Fitting a nanobody to the chaperone NapD

The site on NapD, a chaperone from Gammaproteobacteria, posed a mixed chemical problem. Small nonpolar side chains lay among acidic groups and lysines where helices met a loop and a strand, so a binder had to cover greasy surface while accommodating groups that normally face water.

Target sequence: MTQKYHRTPEYHVASLVASPILAQLDEVKAVITAVEGAEIHAVSDEGKIVFTVEGTGFKDLDKKIDIIRVHKSILNVSPVYHQVLDESGDDNAEEQYSEVAIKKNKE

Starting nanobody: EVQLLESGGGEVQPGGSLRLSCAASGFTLSSYGMSWYRQAPGKQREWVSVIQSKGKTYYAESVKGRFTISRDNAKNTLYLQMSSLRAEDTAVYYCAKSVQDSNGRLDPYWGQGTLVTVKP

Structure prediction before any mutation:
Amino acid sequence: MTQKYHRTPEYHVASLVASPILAQLDEVKAVITAVEGAEIHAVSDEGKIVFTVEGTGFKDLDKKIDIIRVHKSILNVSPVYHQVLDESGDDNAEEQYSEVAIKKNKE
Amino acid sequence: EVQLLESGGGEVQPGGSLRLSCAASGFTLSSYGMSWYRQAPGKQREWVSVIQSKGKTYYAESVKGRFTISRDNAKNTLYLQMSSLRAEDTAVYYCAKSVQDSNGRLDPYWGQGTLVTVKP
């Protein structure tokens, strides 16, 4: 039954920045894009990957981010923004800002 | 039984074009992320492109703007249109079905490959 497209009543979107091992940039893009609900939006000149992950709830979203974060070719994943969209679509949006995660490779 | 059968490889001059095909059987192609990878002699296999189940496409930086991934769901077939070919594009090209293991790690099912040679 797919007569129209709808978002779920509660929908989570997180914006993140991945810091890949530079020589493995394309492998990391492959890993991110293999995760359901993940989209790449930009790759910087230094190889940082700006991406979003969508999920149906915090635990679903966290699991998807975890798959990416623990990959051996990824040095760091820094959450930037977390948005919740619900059926009312409005004032229940919750913004969550995180400081850029500590760089592991250069510090 | 899942099968991926690549075709369309061959020799081409720099600046030329080729279209690779991957006929899939044993599963519905549009239900999975489908990828192209390549392996040049003496090098590790590298990701080239993906089309996600929902139709969004992504490319490795070295091929962006020159290669186009697409699919024909009625024919259960994946394509890679390659243009502006360069010597460094010489490789065996593999079709891959995106599969994740129990930990969510990428563990693709591979085809046998088709050779692309870009000769001066």

All structures were computed, and each outcome came from comparing predicted interfaces, with nothing measured. Numbering ran sequentially along each chain, without an antibody scheme. Each candidate was built from and compared with the template, the best design up to that point.

The first candidate combined Q52N, Y58N and Q100L. In the binder's CDR2 loop, Gln52 had hydrogen-bonded to the backbone of target Thr33 and Ala38, while Tyr58 lay against Thr33, Glu39 and Ile40 and bonded to the Ile40 backbone. Gln100 in CDR3 had grazed target Ala34 and Val35. The mutations were predicted to render the binder far less potent than the template. No reliable pose emerged. Shorter side chains may have missed the backbone, but no single mutation could be blamed.

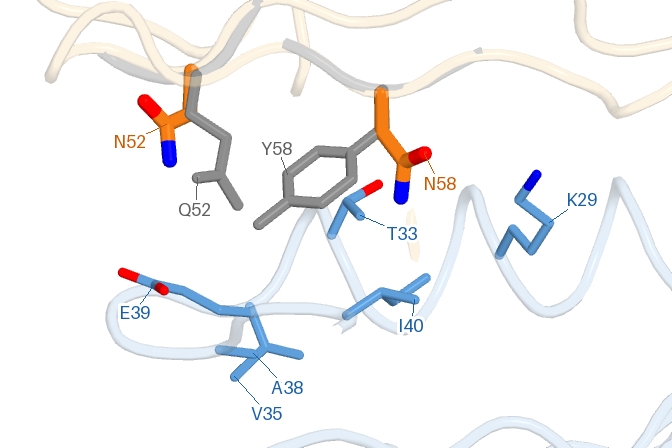
Y58N and Q52N are laid onto the template's pose near target Thr33, Ala38 and Ile40, with old side chains gray, new ones orange and target residues blue. Only one of the repeated predictions is pictured each time, with dashes for its possible hydrogen bonds; only those that persist from model to model count as bonds in the text.

K54H replaced a CDR2 lysine that formed a salt bridge with target Glu39. With this mutation, the modelled association seemed to deteriorate sharply, and the binder's position became uncertain. Histidine, shorter and mostly neutral, probably complemented this acidic region poorly.

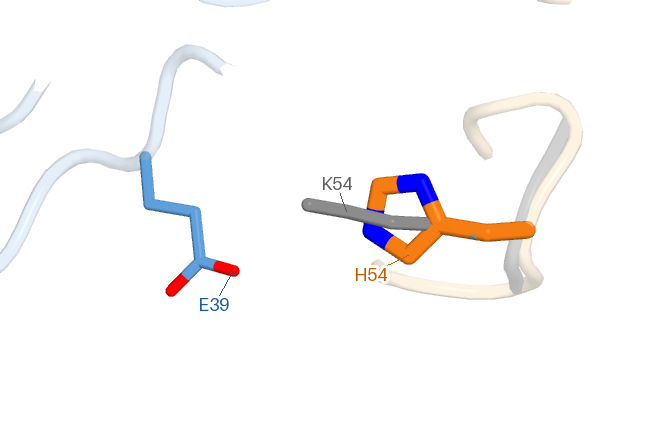
K54H is overlaid on the template's pose beside target Glu39.

K56N changed the other CDR2 lysine paired with target Glu39. Given this mutation, the binder was expected to bind much worse. Its contacts could not be assigned, but lost charge or reach was a plausible cause.

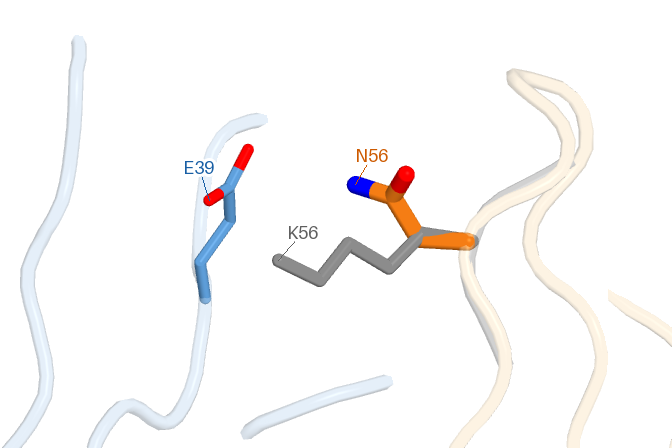
K56N is overlaid on the template's pose beside target Glu39.

Y58F removed the hydroxyl from the binder tyrosine that bonded to the backbone of target Ile40. In the prediction, this variant looked like a far worse binder than the template and had no dependable pose. Since phenylalanine kept the ring, the missing hydrogen bond was the likely cost.

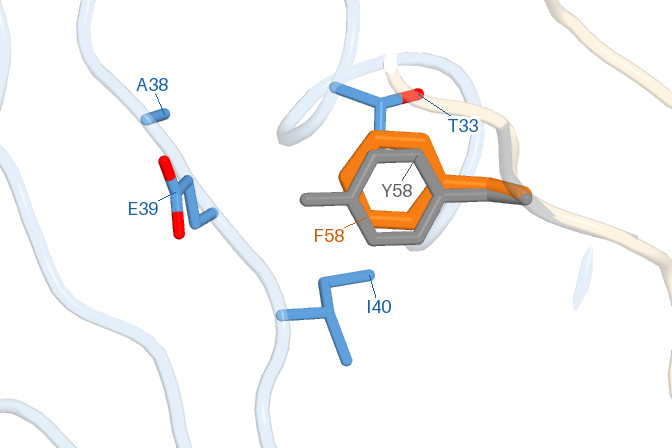
Y58F is set on the template's pose near target Thr33, Glu39 and Ile40.

Q52D, S53R and Y59D came together in CDR2. Gln52 had bonded to the target backbone, Ser53 had brushed target Glu36, and Tyr59 had bonded through its own backbone to target Lys29. The set was predicted to make the binder far less potent. No trustworthy complex resulted. Two added carboxylates may have suited the acidic surface badly, although the effects were not separated.

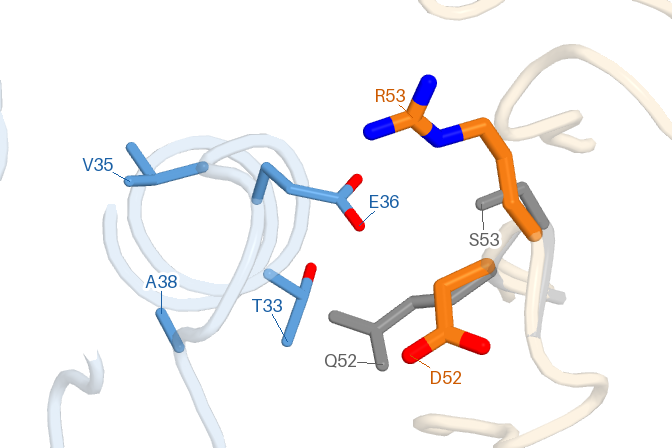
Q52D and S53R are set on the template's pose near target Thr33, Glu36 and Ala38.

P108Y altered a CDR3 proline that had no consistent target contact. With it, the computed association seemed to improve greatly, and this candidate became the template. Tyr108 only skimmed target Ala30 and Ala34. Elsewhere, binder Ser53 gained a hydrogen bond to target Glu36, and binder Lys64 approached the like-charged target Lys29. These contacts hardly explained so large a gain; replacing the rigid proline perhaps let CDR3 settle differently.

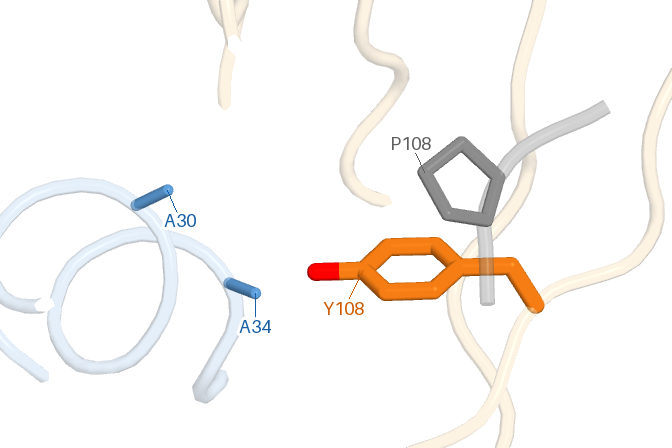
P108Y is shown beside target Ala30 and Ala34.

Q100L was then tried alone, at a CDR3 glutamine that now rested on target Ile67. Given leucine, the binder was expected to bind far worse, and it could not be placed reliably. The contacts offered no explanation, since leucine would ordinarily suit a nonpolar neighbour.

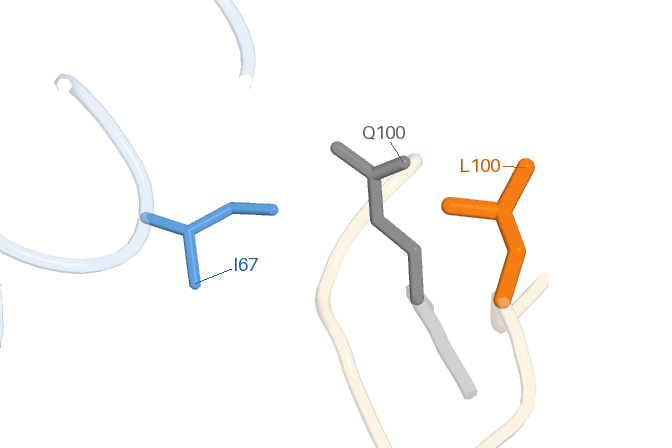
Q100L is laid onto the template's pose beside target Ile67.

S53D replaced the binder serine that now hydrogen-bonded to target Glu36. The modelled variant looked like a much worse binder than the template. Its pose was unresolved, but repulsion between neighbouring carboxylates was a reasonable inference.

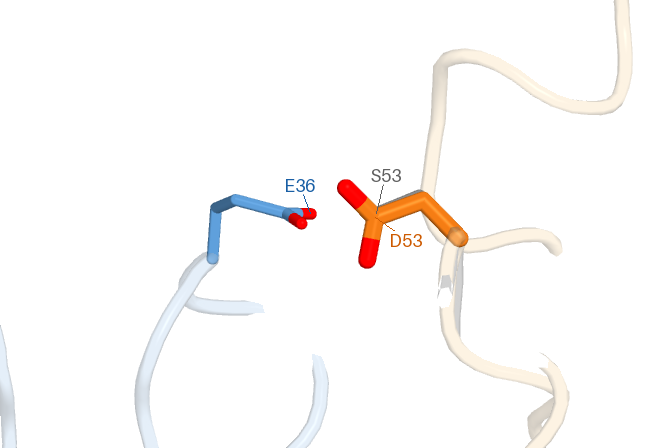
S53D is laid onto the template's pose beside target Glu36.

Q52D, on its own, changed the glutamine bonded to the backbone of target Thr33 and Ala38. It was predicted to leave the binder far less potent, with no clear binding geometry. Aspartate is shorter and cannot donate hydrogen bonds to backbone carbonyls, which probably mattered here.

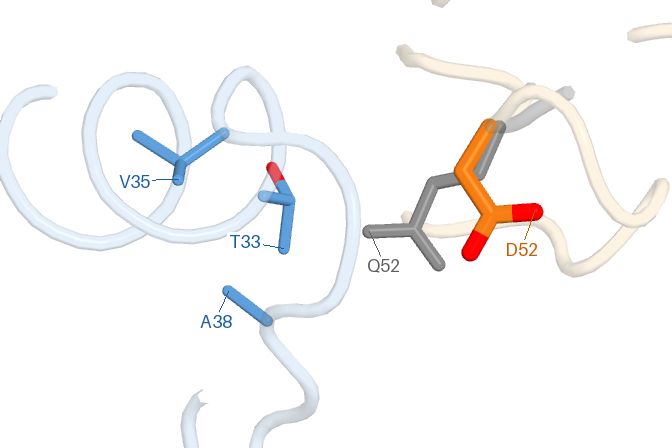
Q52D is overlaid on the template's pose near target Thr33, Val35 and Ala38.

Another CDR2 candidate carried V50T, Q52T and Y58M. Val50 had lightly touched target Thr33, while Gln52 and Tyr58 held the target backbone. With these mutations, the predicted association seemed to deteriorate severely, and no credible pose remained. Threonine's short reach at 52 and methionine's lack of a hydroxyl at 58 could each have contributed.

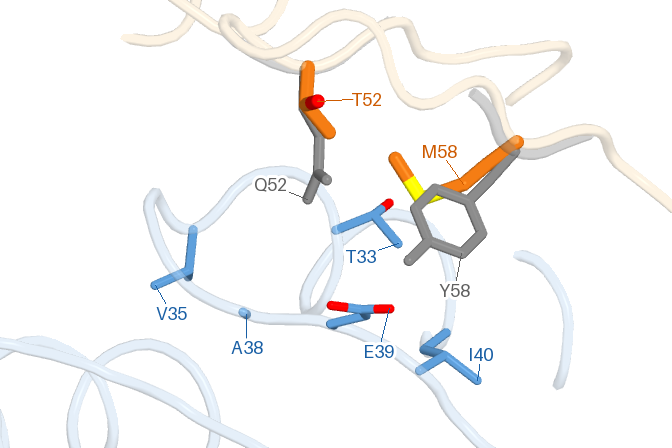
Y58M and Q52T are overlaid on the template's pose near target Thr33, Ala38 and Ile40.

V50E, K54T and K56H were made together. In this template, Val50 and Lys54 only grazed target Thr33 and Glu36, respectively, while Lys56 kept its salt bridge with target Glu39. Given all three, the binder was expected to bind much worse. New contacts were indeterminate, but removing two positive charges and adding a negative one probably worked against an acidic site.

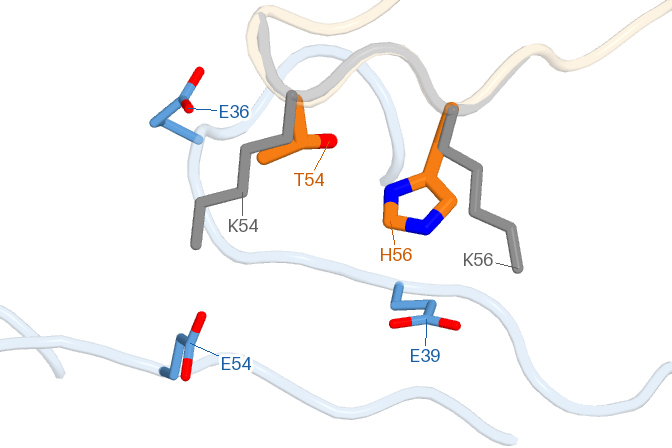
K54T and K56H are set on the template's pose near target Glu36, Glu39 and Glu54.

Q52R put a long, positive side chain in place of the glutamine bonded to target Thr33 and Ala38. The computed variant looked like a far worse binder and lacked a convincing pose. Arginine can donate hydrogen bonds, so this position apparently depended on size and geometry too.

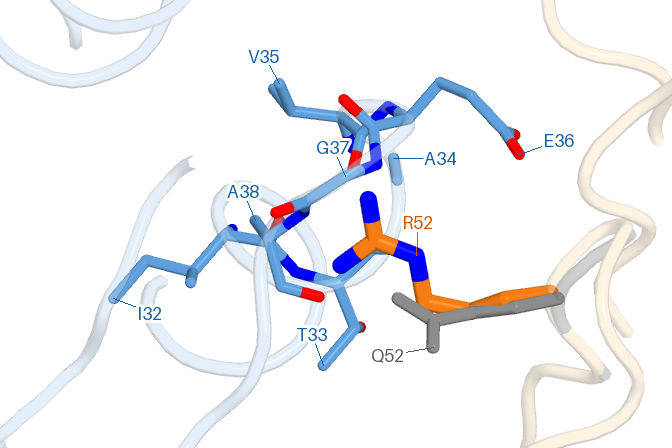
Q52R is set on the template's pose beside the target stretch from Ile32 to Ala38.

The next candidate joined G33P in CDR1 with Q100I and G104E in CDR3. Binder Gly33 had brushed target Glu36, while Gln100 rested on target Ile67 and Gly104 just reached it. The mutations were predicted to render the binder more potent, and this candidate became the template. Pro33 lay against target Ala34 and Glu36, Ile100 against Ile67, and Glu104 against Lys63. Binder Tyr108 settled onto target Ala34, and Lys56 traded its salt bridge with target Glu39 for a hydrogen bond to the Ile40 backbone. Broader packing may have explained the gain, but no mutation could be credited alone. The contrast with Q100L might have reflected isoleucine's different branching or the accompanying mutations.

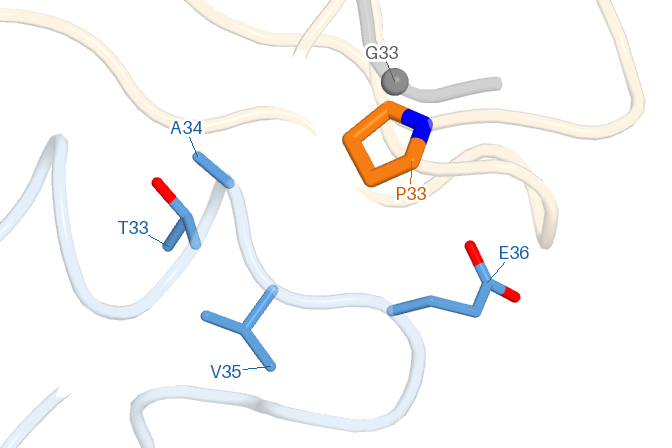
G33P is shown with target Thr33, Ala34, Val35 and Glu36.

S53K returned to the binder serine bonded to target Glu36. With lysine, the modelled association seemed to hold, and the template was kept. Lys53 leaned on Glu36 without a salt bridge, while binder Pro33 lost its contact with that glutamate. Gains and losses may have cancelled. Set beside S53D, this suggested that the position tolerated positive charge better than negative.

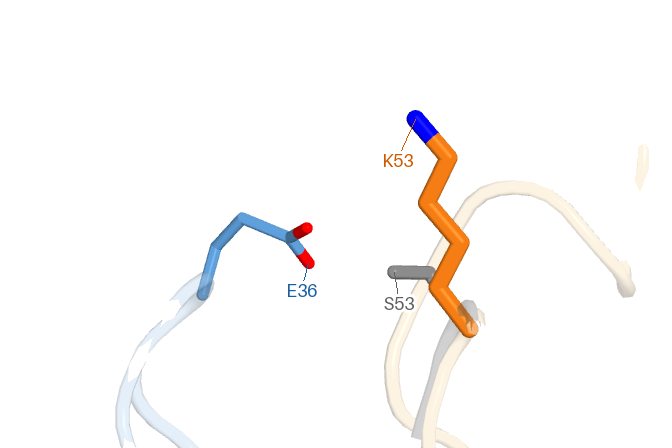
S53K is shown beside target Glu36.

P33H, S53E and Y58N changed the proline lying on target Ala34 and Glu36, the serine bonded to Glu36, and the tyrosine bonded to Ile40. Given this set, the binder was expected to bind far worse, and its placement was unreliable. An acid at 53 and loss of the hydroxyl at 58 echoed earlier unfavorable single mutations; the histidine's part remained unknown.

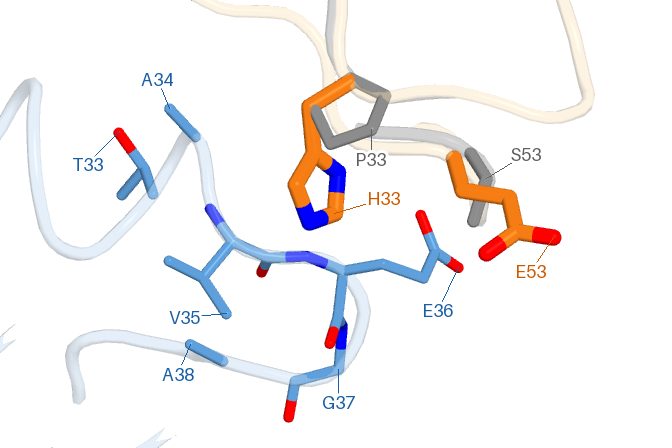
P33H and S53E are laid onto the template's pose near target Ala34 and Glu36.

S53I, E104D and L106V altered the serine bonded to target Glu36, the glutamate against target Lys63, and the CDR3 leucine covering target Val31 and Ala34. In the prediction, this variant looked like a much worse binder than the template. Ile53 touched Glu36 without the hydrogen bond, Asp104 gained a salt bridge with Lys63, and Val106 kept both of leucine's partners. However, binder Pro33 no longer packed against Glu36, nor Tyr108 against Ala34. Looser packing and the lost hydrogen bond may together have outweighed the new ion pair.

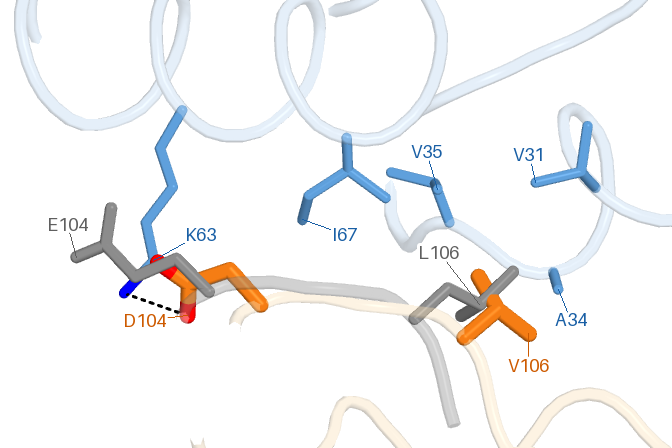
L106V and E104D are shown with target Val31, Ala34 and Lys63.

The best design overall carried G33P, Q100I, G104E and P108Y. Its predicted binding was far better than that of the starting nanobody, with moderate confidence in the modelled interface.

Final sequence: EVQLLESGGGEVQPGGSLRLSCAASGFTLSSYPMSWYRQAPGKQREWVSVIQSKGKTYYAESVKGRFTISRDNAKNTLYLQMSSLRAEDTAVYYCAKSVIDSNERLDYYWGQGTLVTVKP

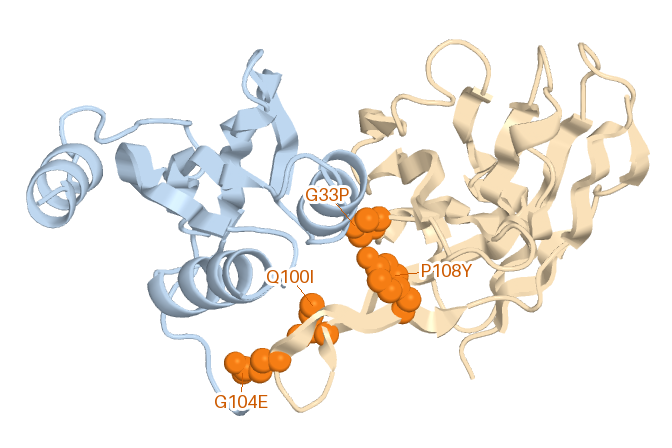
The whole final complex shows the target in pale blue, the binder in pale orange, and side chains that differ from the start as orange spheres.

Taken together, the predictions favored precise polar contacts from CDR2: Gln52 reaching the backbone of target Thr33 and Ala38, and Tyr58 offering its hydroxyl to the backbone of Ile40. They favored lysines at binder positions 54 and 56, which ended up paired with target Glu54 and the Ile40 backbone, and serine or lysine at 53 beside target Glu36.

Across the target's helices, they favored broad, largely nonpolar coverage. Binder Pro33, Leu106 and Tyr108 gathered around target Ala34, while Ile100 met target Ile67 and Glu104 met target Lys63; among these, only Tyr108 was supported by a single mutation. Framework Trp47 covered target Asp26, Lys29 and Ala30 but was never varied. In the binder, the predictions argued against replacing Gln52, removing the Tyr58 hydroxyl, giving up Lys54 or Lys56, adding acids to CDR2, or placing leucine at 100.